The target is the spermidine/putrescine-binding periplasmic protein from Hyphomicrobiales.

Target sequence: MVPEMSKMCGQPIRRQRLTCLLVGGVTLSAALALEGSLDRVQADSPTLTVENGTGMYADCLRTSFFEPFTKETGIRILTIPENADNSKFKLSVTTRHYTADVMGLGSAFAQPPNGPKYLEPIDYSIINKEDLIPDLAQTYAVALDNYAFTLAYNLQKTGGKIPAGWADFFDLEKFPGKRGVGDGPATILIMALLADGVAPQDIVPLDFARAFKKLDTIKKQLVFWETGAQLQDLLISGETPLTMAYANRVASARVDGKPVGQVWNGFIVSSDMRAVPKGDPNKATAMKYLAFVLSKKINGQQTNCIALGPANIHAEANPKWQDAYPVNHLNEPHVLLDTPQVAAWLGDYYNEMNSRYQQWKSK

Starting minibinder: MDYRKEFEKAFNNKDAREFLLKLYRYLADSAHLMQEFHDEDPGFYKAYMNLYNYLQELLVDEDHEFTEEELKKVEKLFDEYDGFF

A model of the two together, with the target as the first chain:
């Protein structure tokens, strides 16, 4: 992006910068000729490669987790792009070529048979399991952070009435108007079942017929949001006086002085799970990193750049957002999506659930 | 560089998996550099990710025998990636 580099390396600077920095770059033919030597080259300093995405969350992890880890240990963090396909773990193990040491995963993959085959056991001798939510500190994966879906309300549009839980979300006489929901079939079906009186511990197997029957009672009032910004706009404007919302977005709007609130009775938690591929030569460093970022001192540091819930129930976290952290509300009825039982069931029935949902939605 | 010859060798089946593994390792070794291009060159980032992800899909089953159609798709995705250089 520097103009002088553009003049020296030609145009466009992005590709020339890559070429200049890599010095002749490894061509496909050169890579194929160097087969044996590619496996033997090591970095000059200790490194850990971590999967990380883009945007605010990814930048927050860099400043809150990666930089402090490097400062404490001298271990350099390299990042690679996120890949949602869990085949990355299978490929790492079967080829013994470990492209990353710590990666995100779908929670169903951490369960048998894949967990034992492709993942390292989490090292709870150095990761304090007592500080974590028990069902999210699993044999082959551990939650790094949590976010919740709550029943949010616009106090002006409800005339000062506060809903008690998801049953009120379905009560168009007590709470007239539209309902905001995210377009995620699992969360919508779970919300409907909770509203119909299914206990959180009995939520799986999901009773599809019961859930859709409940949803049919308000179907014409549903407004689907796709982004956190859209849900905030719907809630703040009062277009959807009751909204299934990300808890951190509601908390942000409240801090900005908007007349909104949320109800934690029946909240639904999704967790960002992390795992280490089985047989990774760098697994000890990967576990050291997990222990560091899951500590009381560090795990809550991301709350200073994004109001996302810590995984550590005793985390030193920004008090400004304490109402938004799922770990502060665990005494309320709730569903954890990423527990072994719920995750395994949702994984097994993913295609059927999506098919039934799309069919219901299109009617 | 004559990558067409390498793709032709891959079609002969005895070299296909070895060739795709070499290509995958080549891309994997530069993955950390690609993170910086997400905002600066999203087209380049997407071309890289399309190829990288497709190779992972093909290679995950150790016993999978690659079709001509699959190898042509790899070649197409590689051409799109290589076109940024």
């Amino acid at each position: 992006m520097v103009p002088e580099m553009s003049k020296m390396c030609g145009q466009p600077i992005r590709r020339q910068r890559l070429t200049c920095l890599l010095v002749g770059g490894v061509t496909l033919s050169a890579a194929l000729a160097l087969e044996g030597s590619l496996d033997r080259v090591q970095a000059d300093s200790p490194t850990l490669t971590v999967e990380n995405g883009t945007g605010m969350y990814a930048d927050c992890l860099r400043t809150s987790f990666f930089e402090p880890f490097t400062k404490e240990t001298g271990i350099r963090i390299l990042t690679i792009p996120e890949n949602a396909d869990n085949s990355k773990f299978k490929l790492s193990v079967t080829t013994r070529h470990y492209t990353a040491d710590v990666m995100g995963l779908g929670s169903a993959f951490a369960q048998p048979p894949n967990g034992p085959k492709y993942l390292e056991p989490i090292d709870y001798s150095i990761i304090n399991k007592e500080d974590l939510i028990p069902d999210l500190a699993q044999t082959y994966a551990v939650a790094l952070d949590n976010y919740a879906f709550t029943l949010a309300y616009n106090l002006q549009k409800t005339g000062g009435k506060i809903p008690a839980g998801w049953a009120d979300f379905f009560d168009l006489e007590k709470f007239p108007g539209k309902r905001g929901v995210g377009d995620g079939p699992a969360t919508i079906l779970i919300m409907a079942l909770l509203a119909d009186g299914v206990a959180p511990q009995d939520i799986v197997p999901l009773d599809f017929a019961r859930a859709f029957k409940k949803l049919d009672t308000i179907k014409k009032q549903l407004v689907f949001w796709e982004t956190g910004a859209q849900l905030q706009d719907l809630l703040i404007s009062g277009e959807t006086p009751l909204t299934m919302a990300y808890a951190n977005r509601v908390a942000s709007a409240r801090v900005d002085g908007k007349p909104v609130g949320q109800v934690w009775n029946g909240f639904i938690v999704s967790s960002d799970m992390r795992a280490v591929p089985k047989g990774d030569p760098n697994k000890a460093t990967a576990m050291k990193y997990l222990a560091f970022v899951l500590s009381k001192k560090i795990n809550g540091q991301q709350t200073n750049c994004i109001a996302l819930g810590p995984a550590n129930i005793h985390a030193e976290a920004n008090p400004k957002w304490q109402d938004a952290y799922p770990v502060n509300h665990l005494n309320e009825p709730h569903v954890l999506l990423d527990t072994p039982q719920v995750a395994a069931w949702l994984g097994d029935y993913y295609n059927e659930m999506n098919s039934r949902y799309q069919q219901w939605k299109s009617k | 560089m004559d990558y067409r010859k390498e793709f032709e060798k891959a079609f002969n089946n005895k070299d296909a998996r070895e060739f795709l593994l070499k290509l995958y390792r080549y891309l994997a070794d530069s993955a950390h550099l690609m993170q910086e291009f997400h905002d600066e060159d999203p087209g380049f980032y997407k071309a890289y990710m399309n190829l990288y992800n497709y190779l992972q899909e093909l290679l995950v089953d150790e016993d999978h025998e690659f079709t001509e159609e699959e190898l042509k798709k790899v070649e197409k995705l590689f051409d799109e990636y290589d076109g940024f250089f």

Every structure here is a computed model, and every effect on binding is predicted from those models rather than measured.

## Step 1: R25F+Y26F

When we introduce R25F+Y26F into the starting design, predicted binding improves greatly. The start has no reliable placement on the target. Now Phe25, in the binder's first helix, rests against target Thr95 and His97, while its neighbor Phe26 only grazes target Leu22. Replacing a flexible, charged arginine with a flat ring plausibly gives the helix an anchor, although we can't separate the two swaps. This design becomes our baseline.

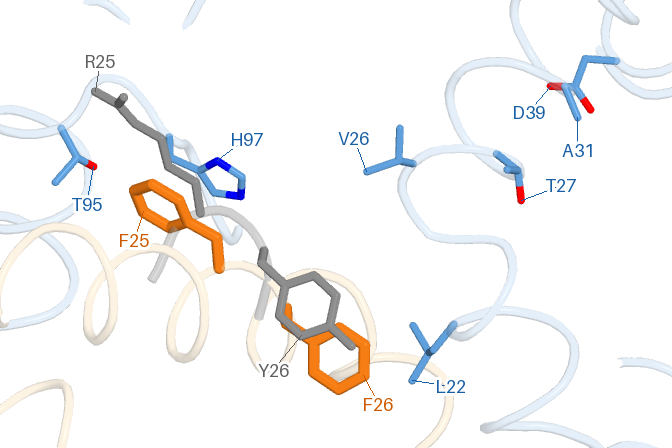
R25F+Y26F, with old side chains in gray, new ones in orange, and target residues including Leu22, Thr95 and His97 in blue. Only one of the repeated predictions is pictured each time, with dashes for its possible hydrogen bonds; the text goes by what most predictions agree on, which may be fewer bonds.

## Step 2: F25L+F84L+F85V

Set against the baseline, F25L+F84L+F85V is predicted to bind worse. The binder's Leu25 still reaches target His97 but loses Thr95, perhaps because leucine covers less surface than a ring. At the binder's tail, Phe84 and Phe85 had made backbone hydrogen bonds in the stretch at target Arg14 and Arg15. In the shifted pose, Leu84 bonds to target Arg17 instead, and Val85 meets target Leu21. Binder Glu36 also loses its salt bridge to that arginine. We keep the baseline.

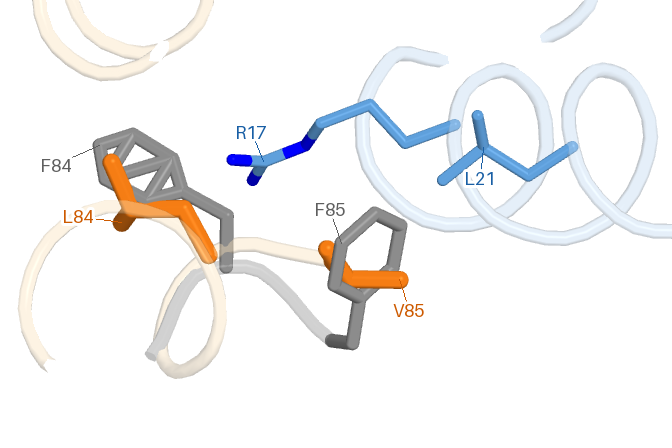
F84L+F85V with target Arg17 and Leu21, the old binder overlaid on the new pose.

## Step 3: D29E+F85V

With D29E+F85V, modelled engagement with the target fades sharply. Asp29, in the binder's first helix, had hydrogen-bonded to target His97. Glutamate, one carbon longer, loses that bond and sits near target Glu35, where two negative charges probably repel. Meanwhile, binder Val85 only brushes target Arg15, which the phenylalanine had both leaned on and bonded to through the backbone. Neither swap is kept.

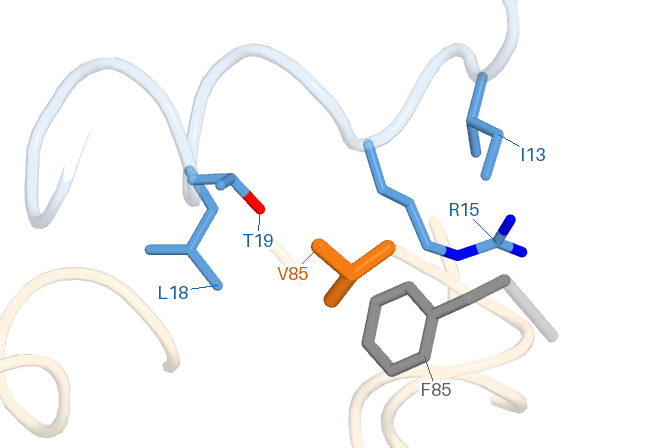
F85V with target Ile13, Arg15, Leu18 and Thr19.

## Step 4: A28G+Q56E

The A28G+Q56E variant's predicted grip is tighter than before. In the binder's second helix, Glu56 keeps the glutamine's hydrogen bond to target Asn83 and its seat against Ser87, Lys88 and Leu91. It adds a salt bridge to that lysine, which may offset having target Asp85 nearby. In the first helix, glycine gives up most of Ala28's contact with target Thr99. Elsewhere, binder His38 and Tyr52 gain hydrogen bonds to target Thr54 and Lys88, respectively, so the gain has several possible sources. Both swaps join the baseline.

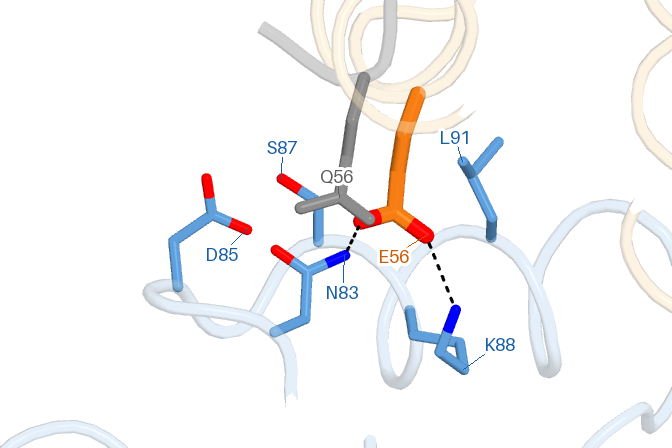
Q56E with target Asn83, Asp85, Ser87, Lys88 and Leu91.

## Step 5: K22L+L51I

Computationally, the binder carrying K22L+L51I binds comparably to the baseline. Its first-helix Lys22 had touched target Leu32, whereas the leucine finds no lasting partner. Position 51, in the second helix, has none before or after. The pose moves and sheds a few other contacts, apparently at little cost. The baseline stands.

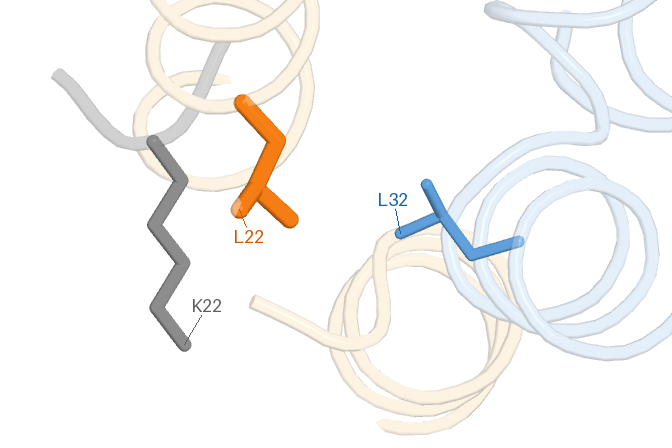
K22L with target Leu32.

## Step 6: F25L+Y45F+Y81R

Putting F25L+Y45F+Y81R into the baseline weakens predicted binding. Once again, binder Leu25 holds target His97 and lets go of Thr95. In the second helix, Phe45 lies against target Pro81 as the tyrosine did, and in the third, Arg81 loses only a faint touch on target Leu22. Two setbacks now share F25L, which suggests the ring matters, though neither isolates it. We drop all three swaps.

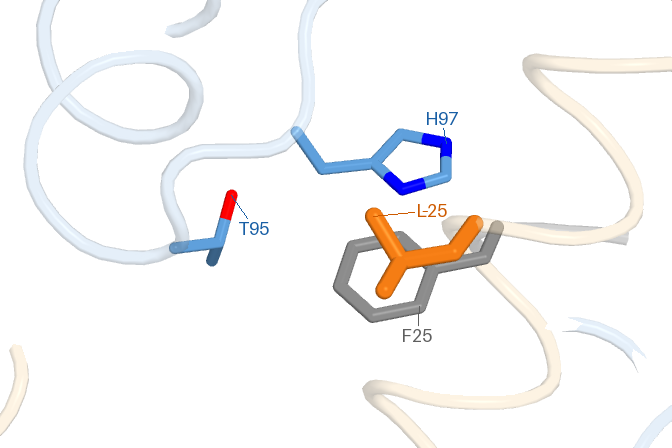
F25L with target Thr95 and His97.

## Step 7: A31S+Q35M

For A31S+Q35M versus the baseline, the prediction is a tie. Both sit in the binder's first helix, where Ser31 retains alanine's contact with target Ile80. Met35 stays against target Ile80 and Pro81 but gives up glutamine's hydrogen bonds to the backbone of Asn52 and Gly53. Those bonds seem dispensable, perhaps because a flexible side chain of similar size fills the space. We leave the baseline alone.

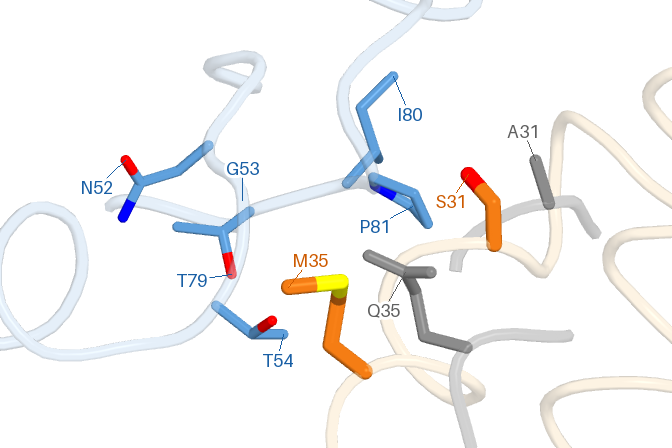
A31S+Q35M with target residues including Asn52, Gly53, Ile80 and Pro81.

## Step 8: L23Y+F25D

The L23Y+F25D variant's engagement is expected to fall steeply. In the baseline's first helix, Leu23 meets target Leu28, and Phe25 covers target Thr95 and His97. After the swaps, the binder can't be placed with any certainty, so we have no new contacts to read. A short, charged aspartate is probably a poor substitute for the ring, recalling the unplaced start with arginine there, but the bulkier Tyr23 may contribute. We discard the pair.

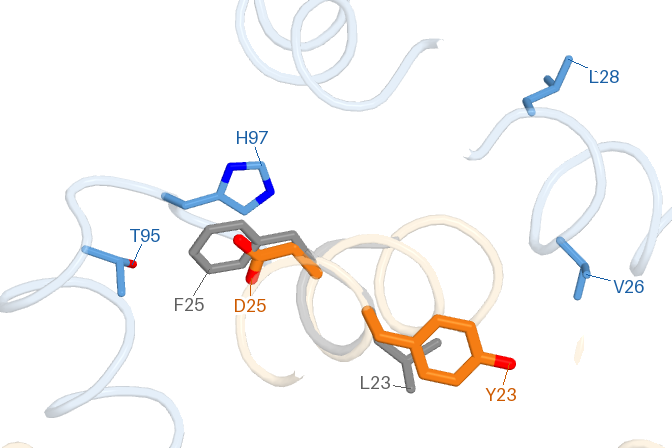
L23Y+F25D with target Val26, Leu28, Thr95 and His97.

## Step 9: H32S+Q35M

With H32S+Q35M, the modelled grip is about as tight as before. His32, in the binder's first helix, had leaned on target Leu78, and the small serine instead hydrogen-bonds to the backbone of target Thr79. One interaction may be making up for the other. Binder Met35 again keeps its nonpolar contacts without the hydrogen bonds. Nothing is carried forward.

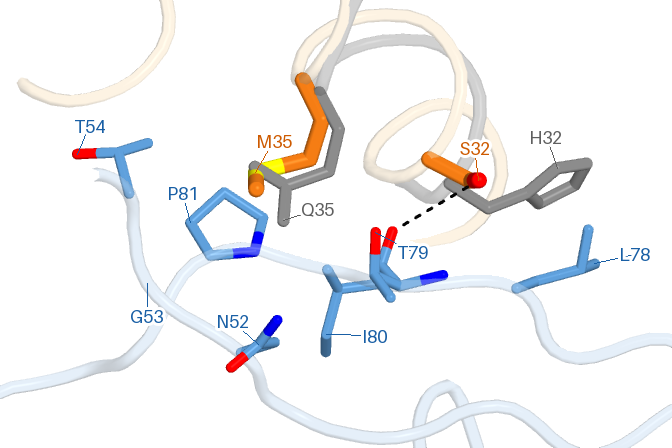
H32S+Q35M with target residues including Leu78, Thr79, Ile80 and Pro81.

## Step 10: D41Y+Y45M+M49Y

In the computation, D41Y+Y45M+M49Y binds less favorably than the baseline. Asp41, in a binder loop, had formed a salt bridge with target Arg15, and tyrosine puts no stable contact in its place. In the second helix, Met45 leaves target Pro81, although Tyr49 maintains methionine's contact with it. Aromatic rings stack well on proline, so losing the ring at 45 may hurt, as may losing the charge pair. We stay with the baseline.

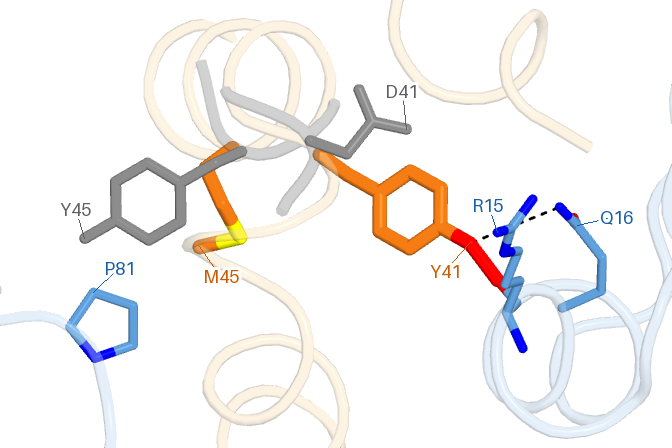
D41Y+Y45M with target Arg15, Gln16 and Pro81.

## Step 11: H32L+Q35W

When H32L+Q35W goes into the baseline, predicted binding is much weaker. Binder Leu32 still meets target Leu78. Trp35, however, loses both glutamine's backbone hydrogen bonds and its fit against target Ile80 and Pro81, merely skimming Gly53, Thr54 and Arg62. Since methionine is tolerated here, tryptophan's rigid bulk is a reasonable suspect, though the leucine may share the blame. Both are set aside.

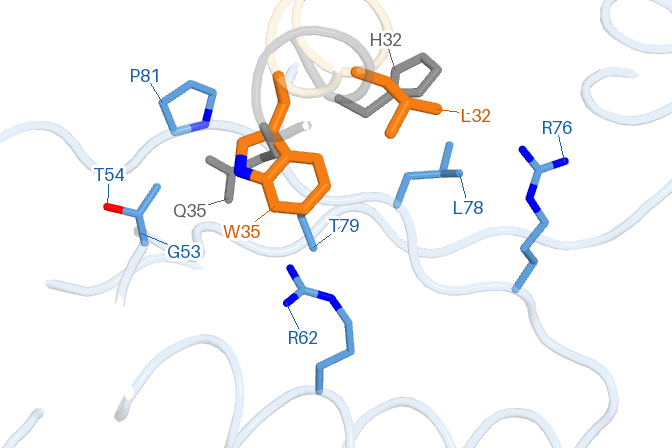
H32L+Q35W with target residues including Gly53, Thr54, Arg62 and Leu78.

## Step 12: D15E+H38F+E56Q

Compared with the baseline, D15E+H38F+E56Q is predicted to bind better. The pose shifts, and in the binder's first helix Phe38 trades histidine's hydrogen bond to target Thr54 for contact with Pro81, bringing another ring to that proline. Position 15, in the same helix, stays off the interface.

Back as glutamine, binder residue 56 gives up the salt bridge to target Lys88, but escapes the like charge of Asp85 and bonds to its backbone. Both directions of this swap have now accompanied gains, so we can't say either residue is inherently superior. All three swaps enter the baseline.

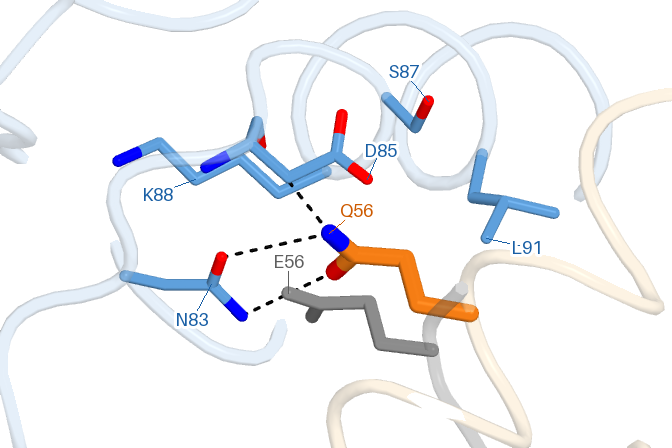
E56Q with target Asn83, Asp85, Ser87, Lys88 and Leu91.

## Step 13: G28N+Q56N+F84D

For G28N+Q56N+F84D, computed engagement drops a long way. Binder Asn56 hydrogen-bonds to target Asn83, Asp85 and Ser87, yet, being shorter, no longer lies along Lys88 and Leu91. Binder Asn28 adds a bond to the backbone of target Thr99, and position 84 has no persistent contact either way. The pose shifts, and the extra hydrogen bonds apparently fail to repay the lost fit. We retain the baseline.

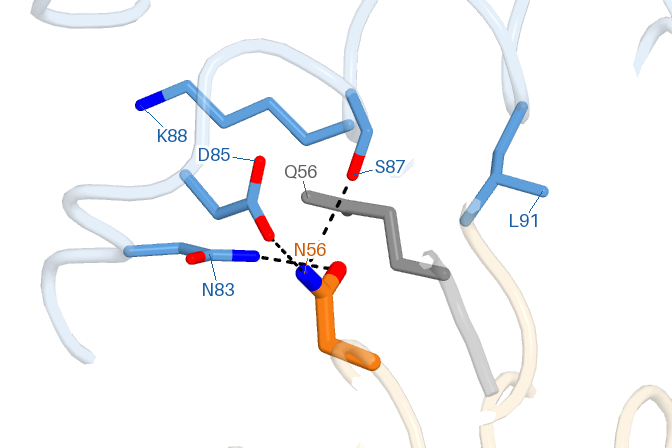
Q56N with target Asn83, Asp85, Ser87, Lys88 and Leu91.

## Step 14: Y24W+H32L+D82V

The Y24W+H32L+D82V variant's predicted grip is looser than before. In the binder's first helix, Trp24 keeps tyrosine's contact with target Leu91, and Leu32 reaches target Ile80 as well as Leu78. Val82, in the third helix, loses only glancing contacts. These local changes don't explain the result, though the shifted pose costs binder Gln35 its bond to the backbone of target Gly53. None of the swaps is kept.

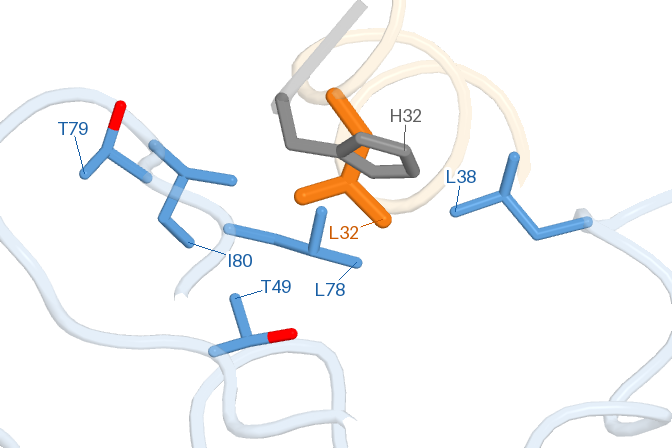
H32L with target residues including Leu78, Thr79 and Ile80.

## What this target wants

Our best design comes from step 12 and is predicted to bind far better than the start. It carries D15E+R25F+Y26F+A28G+H38F.

Final sequence: MDYRKEFEKAFNNKEAREFLLKLYFFLGDSAHLMQEFFDEDPGFYKAYMNLYNYLQELLVDEDHEFTEEELKKVEKLFDEYDGFF

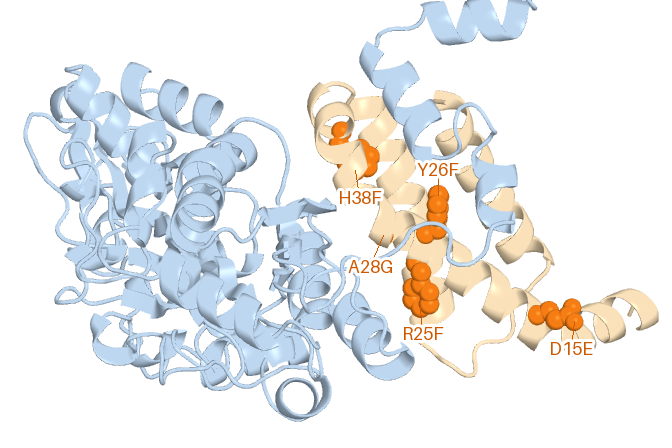
The final complex, with the target in pale blue, the binder in pale orange, and side chains that differ from the start as orange spheres.

The predictions favor an interface carried by the binder's first two helices. They favor phenylalanine at 25 against target Thr95 and His97, with a short aspartate at 29 bonding to target His97 and Thr99. Target Pro81 gathers a largely aromatic cluster of binder Phe38, Tyr45, Tyr48 and Met49, while binder Tyr24 and Leu59 cover target Leu91. Position 56 suits glutamine or glutamate, long enough to bond to target Asn83 while lying along the adjacent helix. Position 35 accepts a slender glutamine or methionine.

As for what to avoid, remember that the swaps came in groups, so each warning is an inference. On the binder, the predictions lean against leucine or a charge at 25, glutamate at 29, leucine at 32, tryptophan at 35, losing the ring at 45, and shortening the side chain at 56.